Engineer: How does a small helical binder grip a surface where greasy side chains sit beside charged ones? Covering the former is favorable, but burying a charge without a partner is costly. The target is a GTPase HflX N-terminal domain-containing protein from an Actinomycetes bacterium.

Its sequence is: MGAIIKSVSHRQPDPAPGAQPERGFVVAVLAPGVDAKEELGELGELSAAARVEVVGELVQHRPRPDPRTYVGKGKLEELKEVYGTSGAEVLVADDELDPVQQRALENALQARVVDRTQLILDIFAQHAVSAEGKLQVELAPA

The starting minibinder is: QSRRARILAAFPPGFGDFLRLLERSEDRIPDRRFRQIEELAEFLPEEDQEEFREFLEARRRRRQ

Modelled complex:
Amino acid sequence: MGAIIKSVSHRQPDPAPGAQPERGFVVAVLAPGVDAKEELGELGELSAAARVEVVGELVQHRPRPDPRTYVGKGKLEELKEVYGTSGAEVLVADDELDPVQQRALENALQARVVDRTQLILDIFAQHAVSAEGKLQVELAPA
Amino acid sequence: QSRRARILAAFPPGFGDFLRLLERSEDRIPDRRFRQIEELAEFLPEEDQEEFREFLEARRRRRQ
Repeated sequence: MGAIIKSVSHRQPDPAPGAQPERGFVVAVLAPGVDAKEELGELGELSAAARVEVVGELVQHRPRPDPRTYVGKGKLEELKEVYGTSGAEVLVADDELDPVQQRALENALQARVVDRTQLILDIFAQHAVSAEGKLQVELAPA
Repeated sequence: QSRRARILAAFPPGFGDFLRLLERSEDRIPDRRFRQIEELAEFLPEEDQEEFREFLEARRRRRQ
């Protein structure tokens, strides 16, 4: 049974040491002519800055994301399998997701889904000057 | 060196480095969502607010 005093700590000062990155699985739709190495490298930088460790990735090559499922129905079945064995805690999408796409991915994986914009918001929150400011950034509407 | 160690060693990025990442993504963010980001600028340190203001001015010129 832990000590009573440990239940709540004071606001942390400058950066909290020891917090573990969340494990993320990346999904990306890459159009012809996109440099896959550069694009996925940038998403990896965003993920790391947002405290997400990339543990797997799946790439769909097509001109545009599928408007309903982001990756297309066939690729979605593959994504379910590889995500399920990856140990990931969150799916990270390379593009801003429409609500329909996000819901489809959440339902298929039964998992949290974040897109590139949410990663950006999470990084922004790290630079906020107060606990209240950090909370406002973290809770900003999708 | 493991990915986790690299993440911990690089965290958090400097604000200037973050703005370079944001610049690459800016055209992929709907205007409504970008306005939400702009509304959160007041919670930044003053020096970061100034740098973000300069970023926003440059972005406005790029979109003309």

Analyst: All the structures and outcomes here are computed predictions, and none is a measurement. The binder's middle helices cover the target's Ile120, Ile123 and Phe124, while its arginines face acidic residues nearby. Every replacement is in the binder, and each mutant is compared with the parent sequence, the best design up to that point.

Engineer: Would a mutant with Ser25 to Asn and Leu40 to Met outcompete the starting design?

Analyst: Yes, it is predicted to, and it becomes the parent sequence. In helix 2, Asn25 keeps serine's hydrogen bond to target Arg116 and also reaches target Ile120. In helix 3, Met40 retains leucine's contacts with target Phe124 and Val137 and adds Gln136. Both longer side chains may fill space better, though their contributions can't be separated.

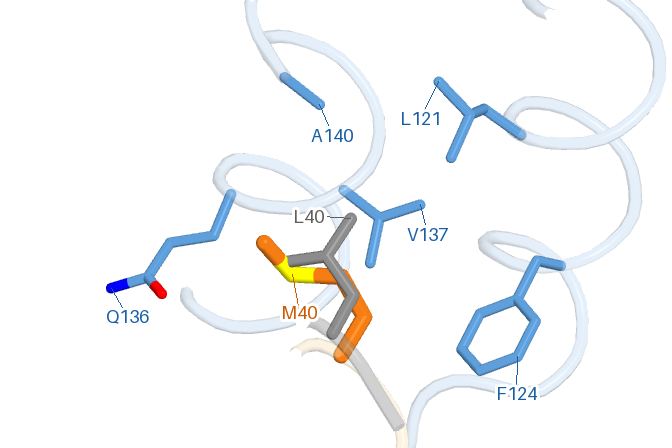
Leu40 to Met near target Phe124, Gln136 and Val137, with the old side chain gray, the new one orange and target residues blue. In every panel, a dashed line is a polar contact in that particular model; a bond that most other predictions lack is treated as absent in the text.

Engineer: Are Arg4 to His, Phe15 to Gln and Asn25 to Ala neutral for binding?

Analyst: No, they are predicted to be highly detrimental, leaving no reliable pose. In the parent sequence, Arg4 in helix 1 forms a salt bridge with target Glu53, Phe15 rests on target His127, and Asn25 bonds to target Arg116. Removing a charge, a ring and a hydrogen-bonding group together probably costs too much.

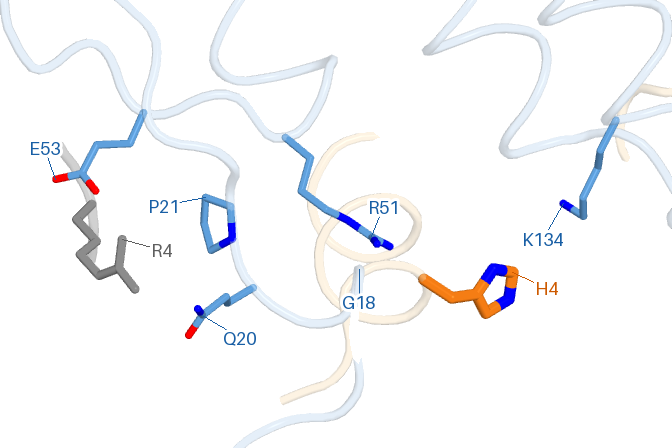
Arg4 to His, overlaid on the parent pose near target Gln20, Pro21 and Glu53.

Engineer: Would you expect Phe43 to Tyr to help the binder engage the target?

Analyst: Yes, I expect it to help, and it carries forward. At the end of helix 3, Phe43 lies against target Gly133 and Gln136, with a backbone hydrogen bond to Val129. Tyr43 contacts target Leu135 instead, and binder Phe11 gains target Ala50. A hydroxyl may suit this edge of the interface, but the contacts don't clearly explain the gain.

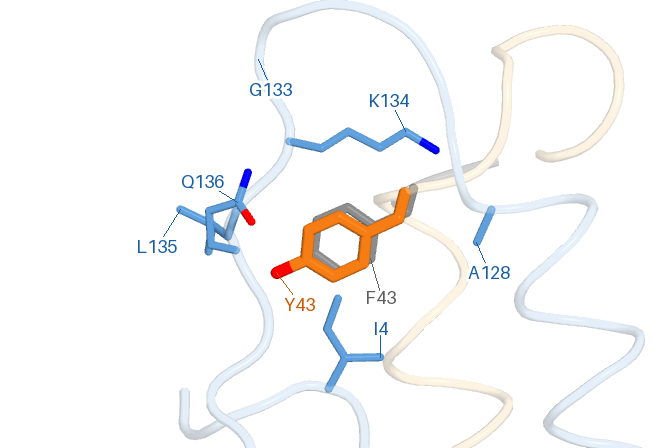
Phe43 to Tyr near target Gly133, Leu135 and Gln136.

Engineer: Do Glu42 to Gln, Tyr43 to Lys and Leu44 to Tyr enhance binding?

Analyst: No, predicted binding falls sharply. Position 42 has no lasting contact either way, and Lys43 gives up target Leu135 to graze Glu132. In the following loop, Tyr44 keeps leucine's contacts with target Phe124 and His127 and adds hydrogen bonds to the target backbone. The pose shifts, however, so local gains need not mean a better overall fit.

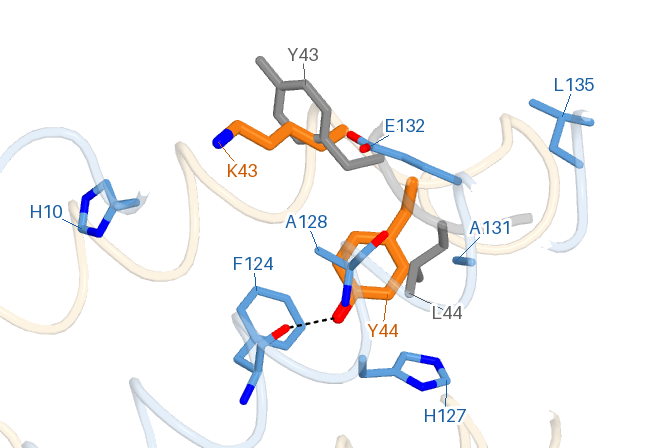
Leu44 to Tyr and Tyr43 to Lys near target Phe124, His127 and Glu132.

Engineer: Would Leu21 to Phe, Tyr43 to Thr and Leu44 to Asp beat the parent sequence?

Analyst: No, this mutant would plausibly lose badly, and its placement is uncertain. Leu21 only brushes target Ala49 and Ile123. Thr43 lacks the ring that meets target Leu135, and Asp44 would bring a charge against target Phe124, a likely penalty.

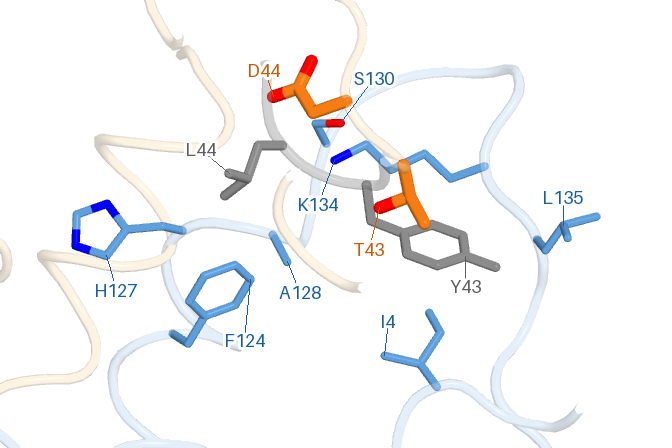
Tyr43 to Thr and Leu44 to Asp, overlaid on the parent pose near target Phe124, His127 and Leu135.

Engineer: Is the combination of Ile37 to Leu, Leu44 to Phe and Asp48 to Ser neutral?

Analyst: No, it looks very damaging in the prediction, which finds no dependable pose. Binder Ile37 and Leu44 both lean on target Phe124, while Asp48 in helix 4 hardly reaches target His127. The first two replacements stay hydrophobic, so shape may matter here as well as greasiness.

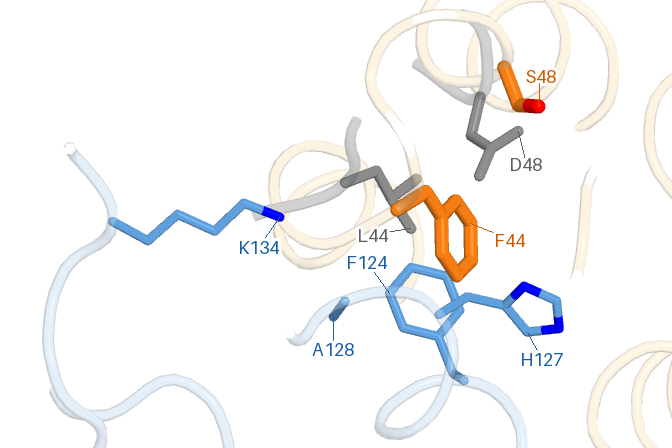
Leu44 to Phe and Asp48 to Ser, overlaid on the parent pose near target Phe124 and His127.

Engineer: Should Phe15 to Thr and Pro45 to Ser help engagement?

Analyst: No, I expect them to hinder it greatly. Thr15 only skims target His127, which the phenylalanine ring covers, and Ser45 loses proline's faint contacts. Binder Ile7, Leu8 and Phe11 also lose contacts. A smaller side chain and a looser loop could both contribute.

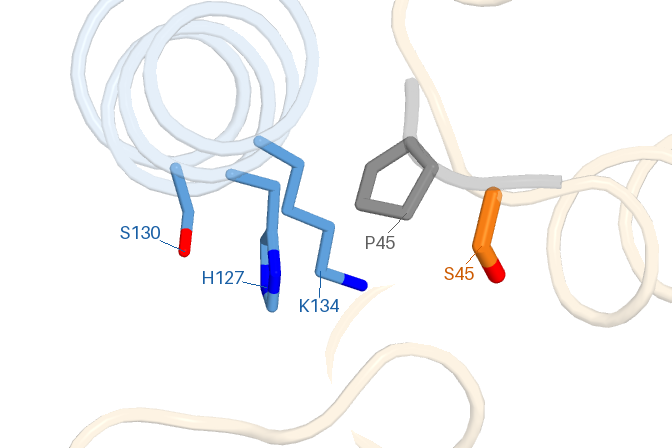
Pro45 to Ser near target His127, Ser130 and Lys134.

Engineer: Do Ala5 to Glu, Ile7 to Leu and Arg28 to Gln enhance binding?

Analyst: Yes, predicted binding improves, making this the new parent sequence. Position 5 stays out of contact. Leu7 extends isoleucine's contact with target Ala48 to Glu45 and Ala49. Arg28 has a salt bridge to target Glu39 and a hydrogen bond to the Asp94 backbone, but crowds the positive target Arg116. Gln28 gives up those bonds and lies against Arg116 uncharged, perhaps relieving repulsion. Binder Arg33 also gains a salt bridge to target Asp115.

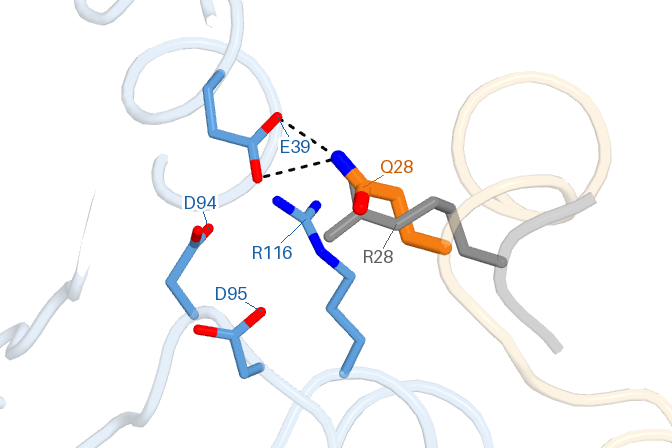
Arg28 to Gln near target Glu39, Asp94, Asp95 and Arg116.

Engineer: Would Gln28 to Arg, Ala41 to Ser and Tyr43 to Phe outcompete the parent sequence?

Analyst: No, the mutant would plausibly lose. Arg28 pairs with target Glu39, Asp94 and Asp95 but again sits beside Arg116. Ser41, like alanine, scarcely meets target Phe124. Tyr43, which now lies against target Ile4 and Gln136, gives way to a ring on Gly133 and Gln136. No single replacement can be blamed from this mutant.

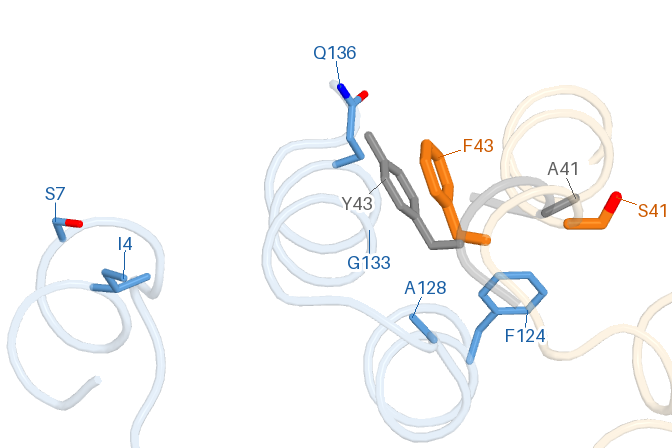
Tyr43 to Phe and Ala41 to Ser near target Ile4, Phe124 and Gln136.

Engineer: Are Arg3 to Tyr, Leu7 to Tyr and Pro30 to Asp neutral?

Analyst: No, they are modelled as strongly detrimental, and the pose moves. Tyr3 loses arginine's salt bridge to target Glu45. Tyr7 leaves the small target residues Ala48 and Ala49 for Arg51, possibly because it is too bulky. Asp30 puts a negative charge beside target Glu96, where proline fits without repulsion.

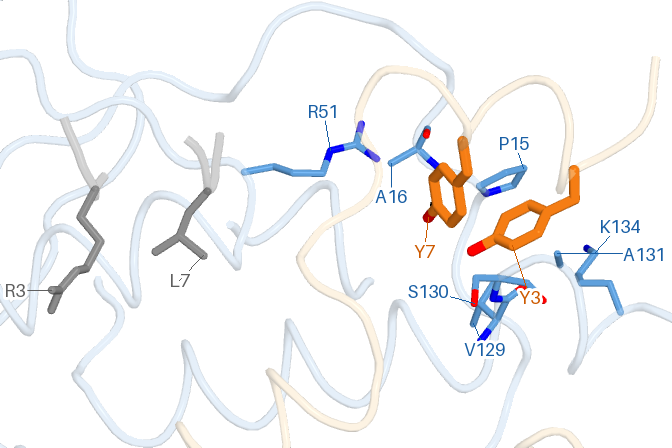
Leu7 to Tyr and Arg3 to Tyr, with the old binder overlaid on the new pose near target Pro15 and Arg51.

Engineer: Would you expect Arg4 to Glu, Pro12 to Ser and Pro13 to Thr to help?

Analyst: No, they should hinder predicted engagement severely. Arg4 now bonds to the backbone of target Leu40 and lies over Gly44 and Glu45. Glu4 loses all that, perhaps repelled by this acidic helix. In the first loop, Ser12 loses target Gln126, while Thr13 keeps the backbone bond to target His127 but trades Ile123 for Ala49. Losing both prolines may also slacken the loop.

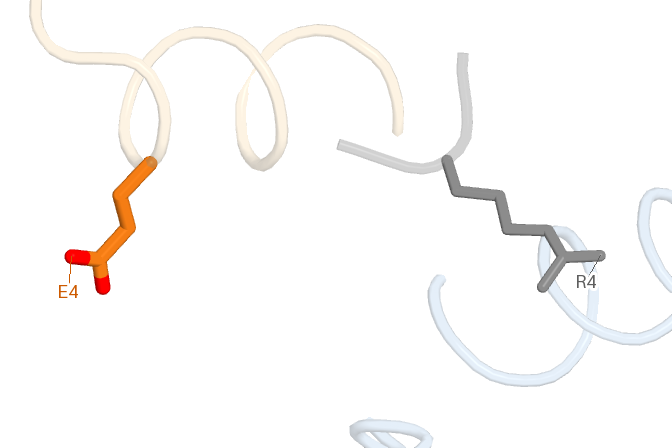
Arg4 to Glu, with the old binder overlaid on the new pose and no target residue close enough to draw.

Engineer: Do Tyr43 to Ser and Phe52 to Leu enhance binding?

Analyst: No, computed binding drops steeply. Ser43 loses target Ile4 and only brushes Gln136. In helix 4, Leu52 still meets target Phe124, as phenylalanine does. Both side chains shrink, so thinner packing is a reasonable explanation.

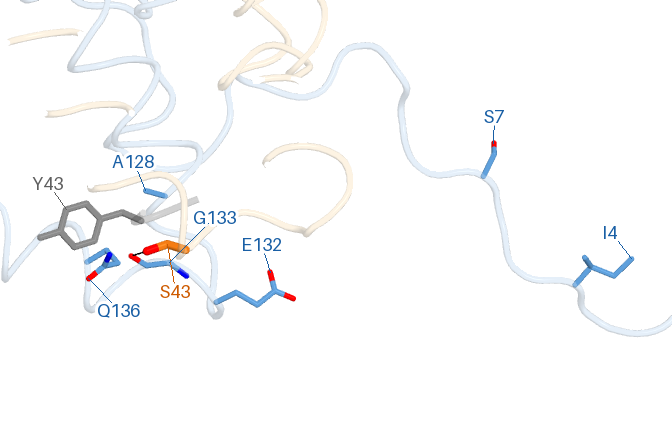
Tyr43 to Ser near target Ile4, Gly133 and Gln136.

Engineer: Would Pro45 to Leu, Glu46 to Ser and Phe52 to Ile beat the parent sequence?

Analyst: No, the mutant is predicted to lose heavily, with no trustworthy pose. Pro45 grazes target His127 and Glu132, Glu46 has no persistent partner, and Phe52 meets target Phe124. Losing that ring, or proline's shaping of the turn into helix 4, could be responsible.

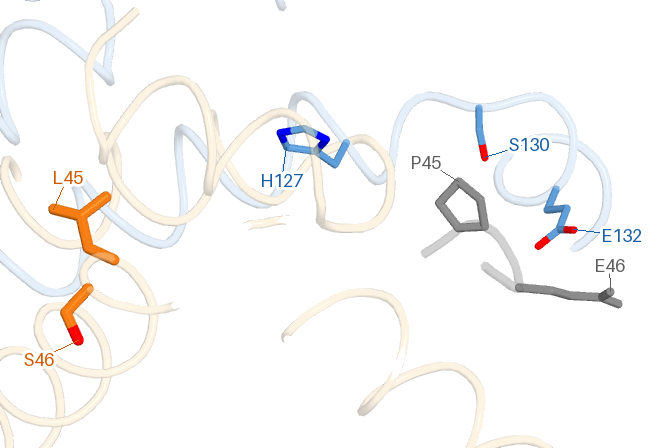
Pro45 to Leu and Glu46 to Ser, overlaid on the parent pose near target His127 and Glu132.

Engineer: Is Tyr43 to Phe neutral on its own?

Analyst: No, it is predicted to be very detrimental, and the pose becomes uncertain. Only the hydroxyl is removed from the ring facing target Ile4 and Gln136. Phenylalanine docks in earlier designs and does less harm alongside Arg28 and Ser41, so the size of the effect seems to depend on context. The contacts don't explain it.

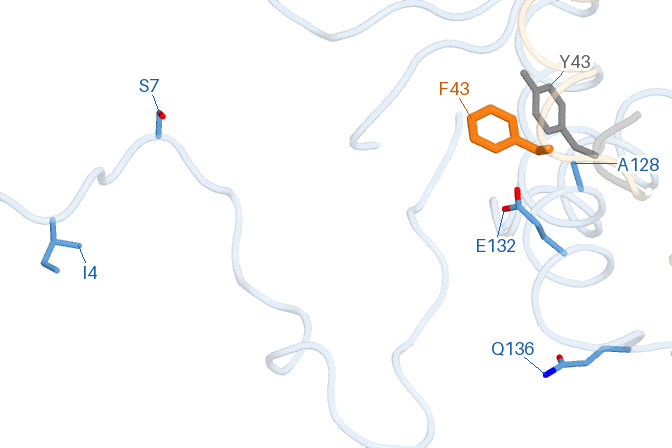
Tyr43 to Phe, with target Ile4, Ser7 and Gln136 nearby.

Engineer: Should Arg3 to Lys, Leu8 to Tyr and Tyr43 to Gln help engagement?

Analyst: No, I expect a large setback, with a shifted pose. Lys3 keeps the charge yet loses the salt bridge to target Glu45. Leu8 nestles among target Pro21, Ala48, Arg51 and Glu53, whereas Tyr8 just skims Ala48, perhaps too large to fit. Gln43 loses tyrosine's packing and only grazes target Ala128.

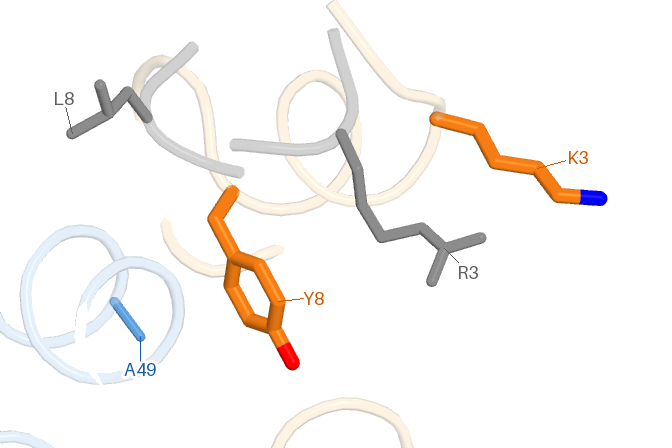
Leu8 to Tyr and Arg3 to Lys, with the old binder overlaid on the new pose near target Ala49.

Engineer: Does Gln28 to Arg alone enhance binding?

Analyst: No, it reduces predicted binding, despite salt bridges to target Glu39, Asp94 and Asp95. Its charge again approaches target Arg116, while binder Arg32 and Arg33 lose salt bridges to target Glu96 and Asp115, respectively. This isolates a preference for glutamine, probably because arginine's new bonds don't repay the repulsion and the neighboring losses.

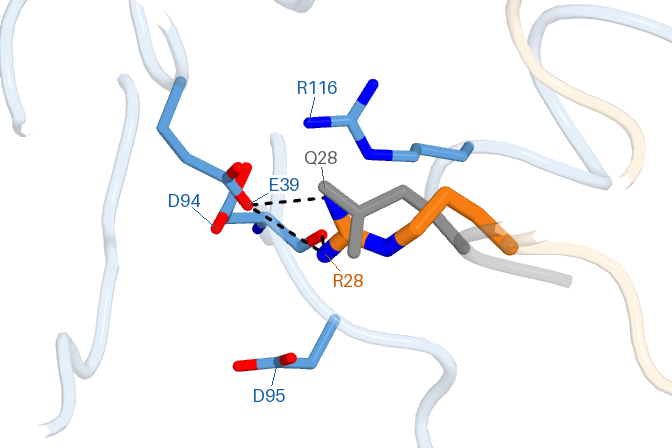
Gln28 to Arg near target Glu39, Asp94, Asp95 and Arg116.

Engineer: Would Leu8 to Ala and Ala41 to Ser outcompete the parent sequence?

Analyst: No, the mutant would plausibly lose by a wide margin. Ala8 reaches none of leucine's partners, and binder Arg4 and Leu7 lose contacts too. Ser41 still only brushes target Phe124. A loosened helix 1 seems the likelier cause, though neither replacement is isolated.

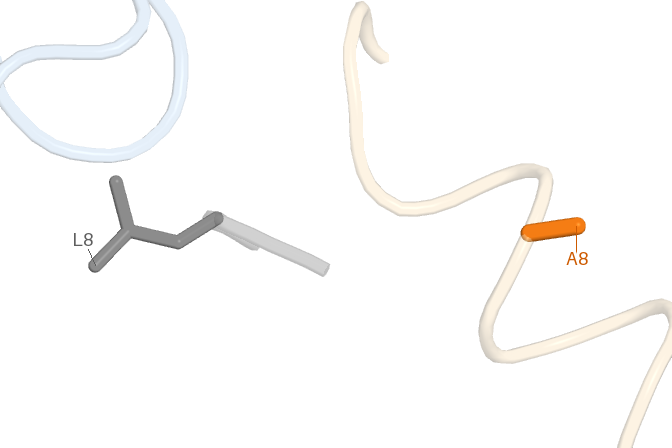
Leu8 to Ala, with the old binder overlaid on the new pose and no target residue near enough to show.

Engineer: Which design comes out best overall?

Analyst: The one carrying Ala5 to Glu, Ile7 to Leu, Ser25 to Asn, Arg28 to Gln, Leu40 to Met and Phe43 to Tyr. It is predicted to bind far better than the start, with a confidently modelled interface.

Its sequence is: QSRRERLLAAFPPGFGDFLRLLERNEDQIPDRRFRQIEEMAEYLPEEDQEEFREFLEARRRRRQ

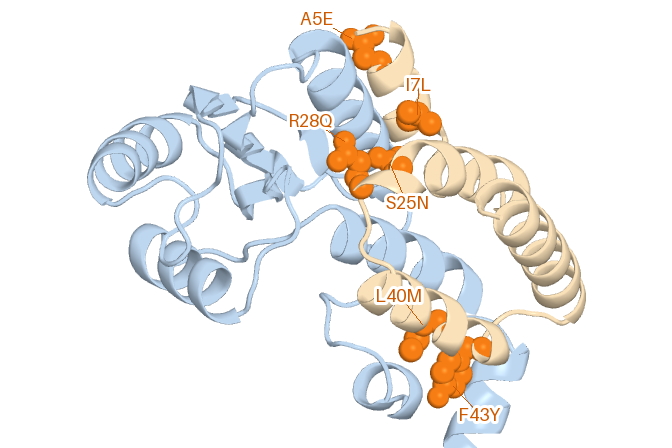
The final complex, with the target pale blue, the binder pale orange and side chains that differ from the start as orange spheres.

Engineer: What does this target want from a binder?

Analyst: The predictions favor hydrophobic cover for target Ile120, Ile123 and Phe124, supplied by binder Phe18, Leu22, Ile29, Ile37, Met40, Leu44 and Phe52. Binder Phe15 and Pro13 hold target His127. Along helix 1, they favor leucines at 7 and 8 around target Ala48, and arginines at 3 and 4 beside target Glu45. Binder Arg32 and Arg33 answer the acidic patch at target Glu96 and Asp115, while neutral amides at 25 and 28 suit target Arg116.

Single replacements support tyrosine over phenylalanine at binder position 43 and glutamine over arginine at 28. The other preferences rest on contacts and combined replacements, so they are less certain. The predictions argue against placing like charges together, shrinking the interface rings, swapping the leucines in helix 1 for much larger or smaller residues, and removing loop prolines.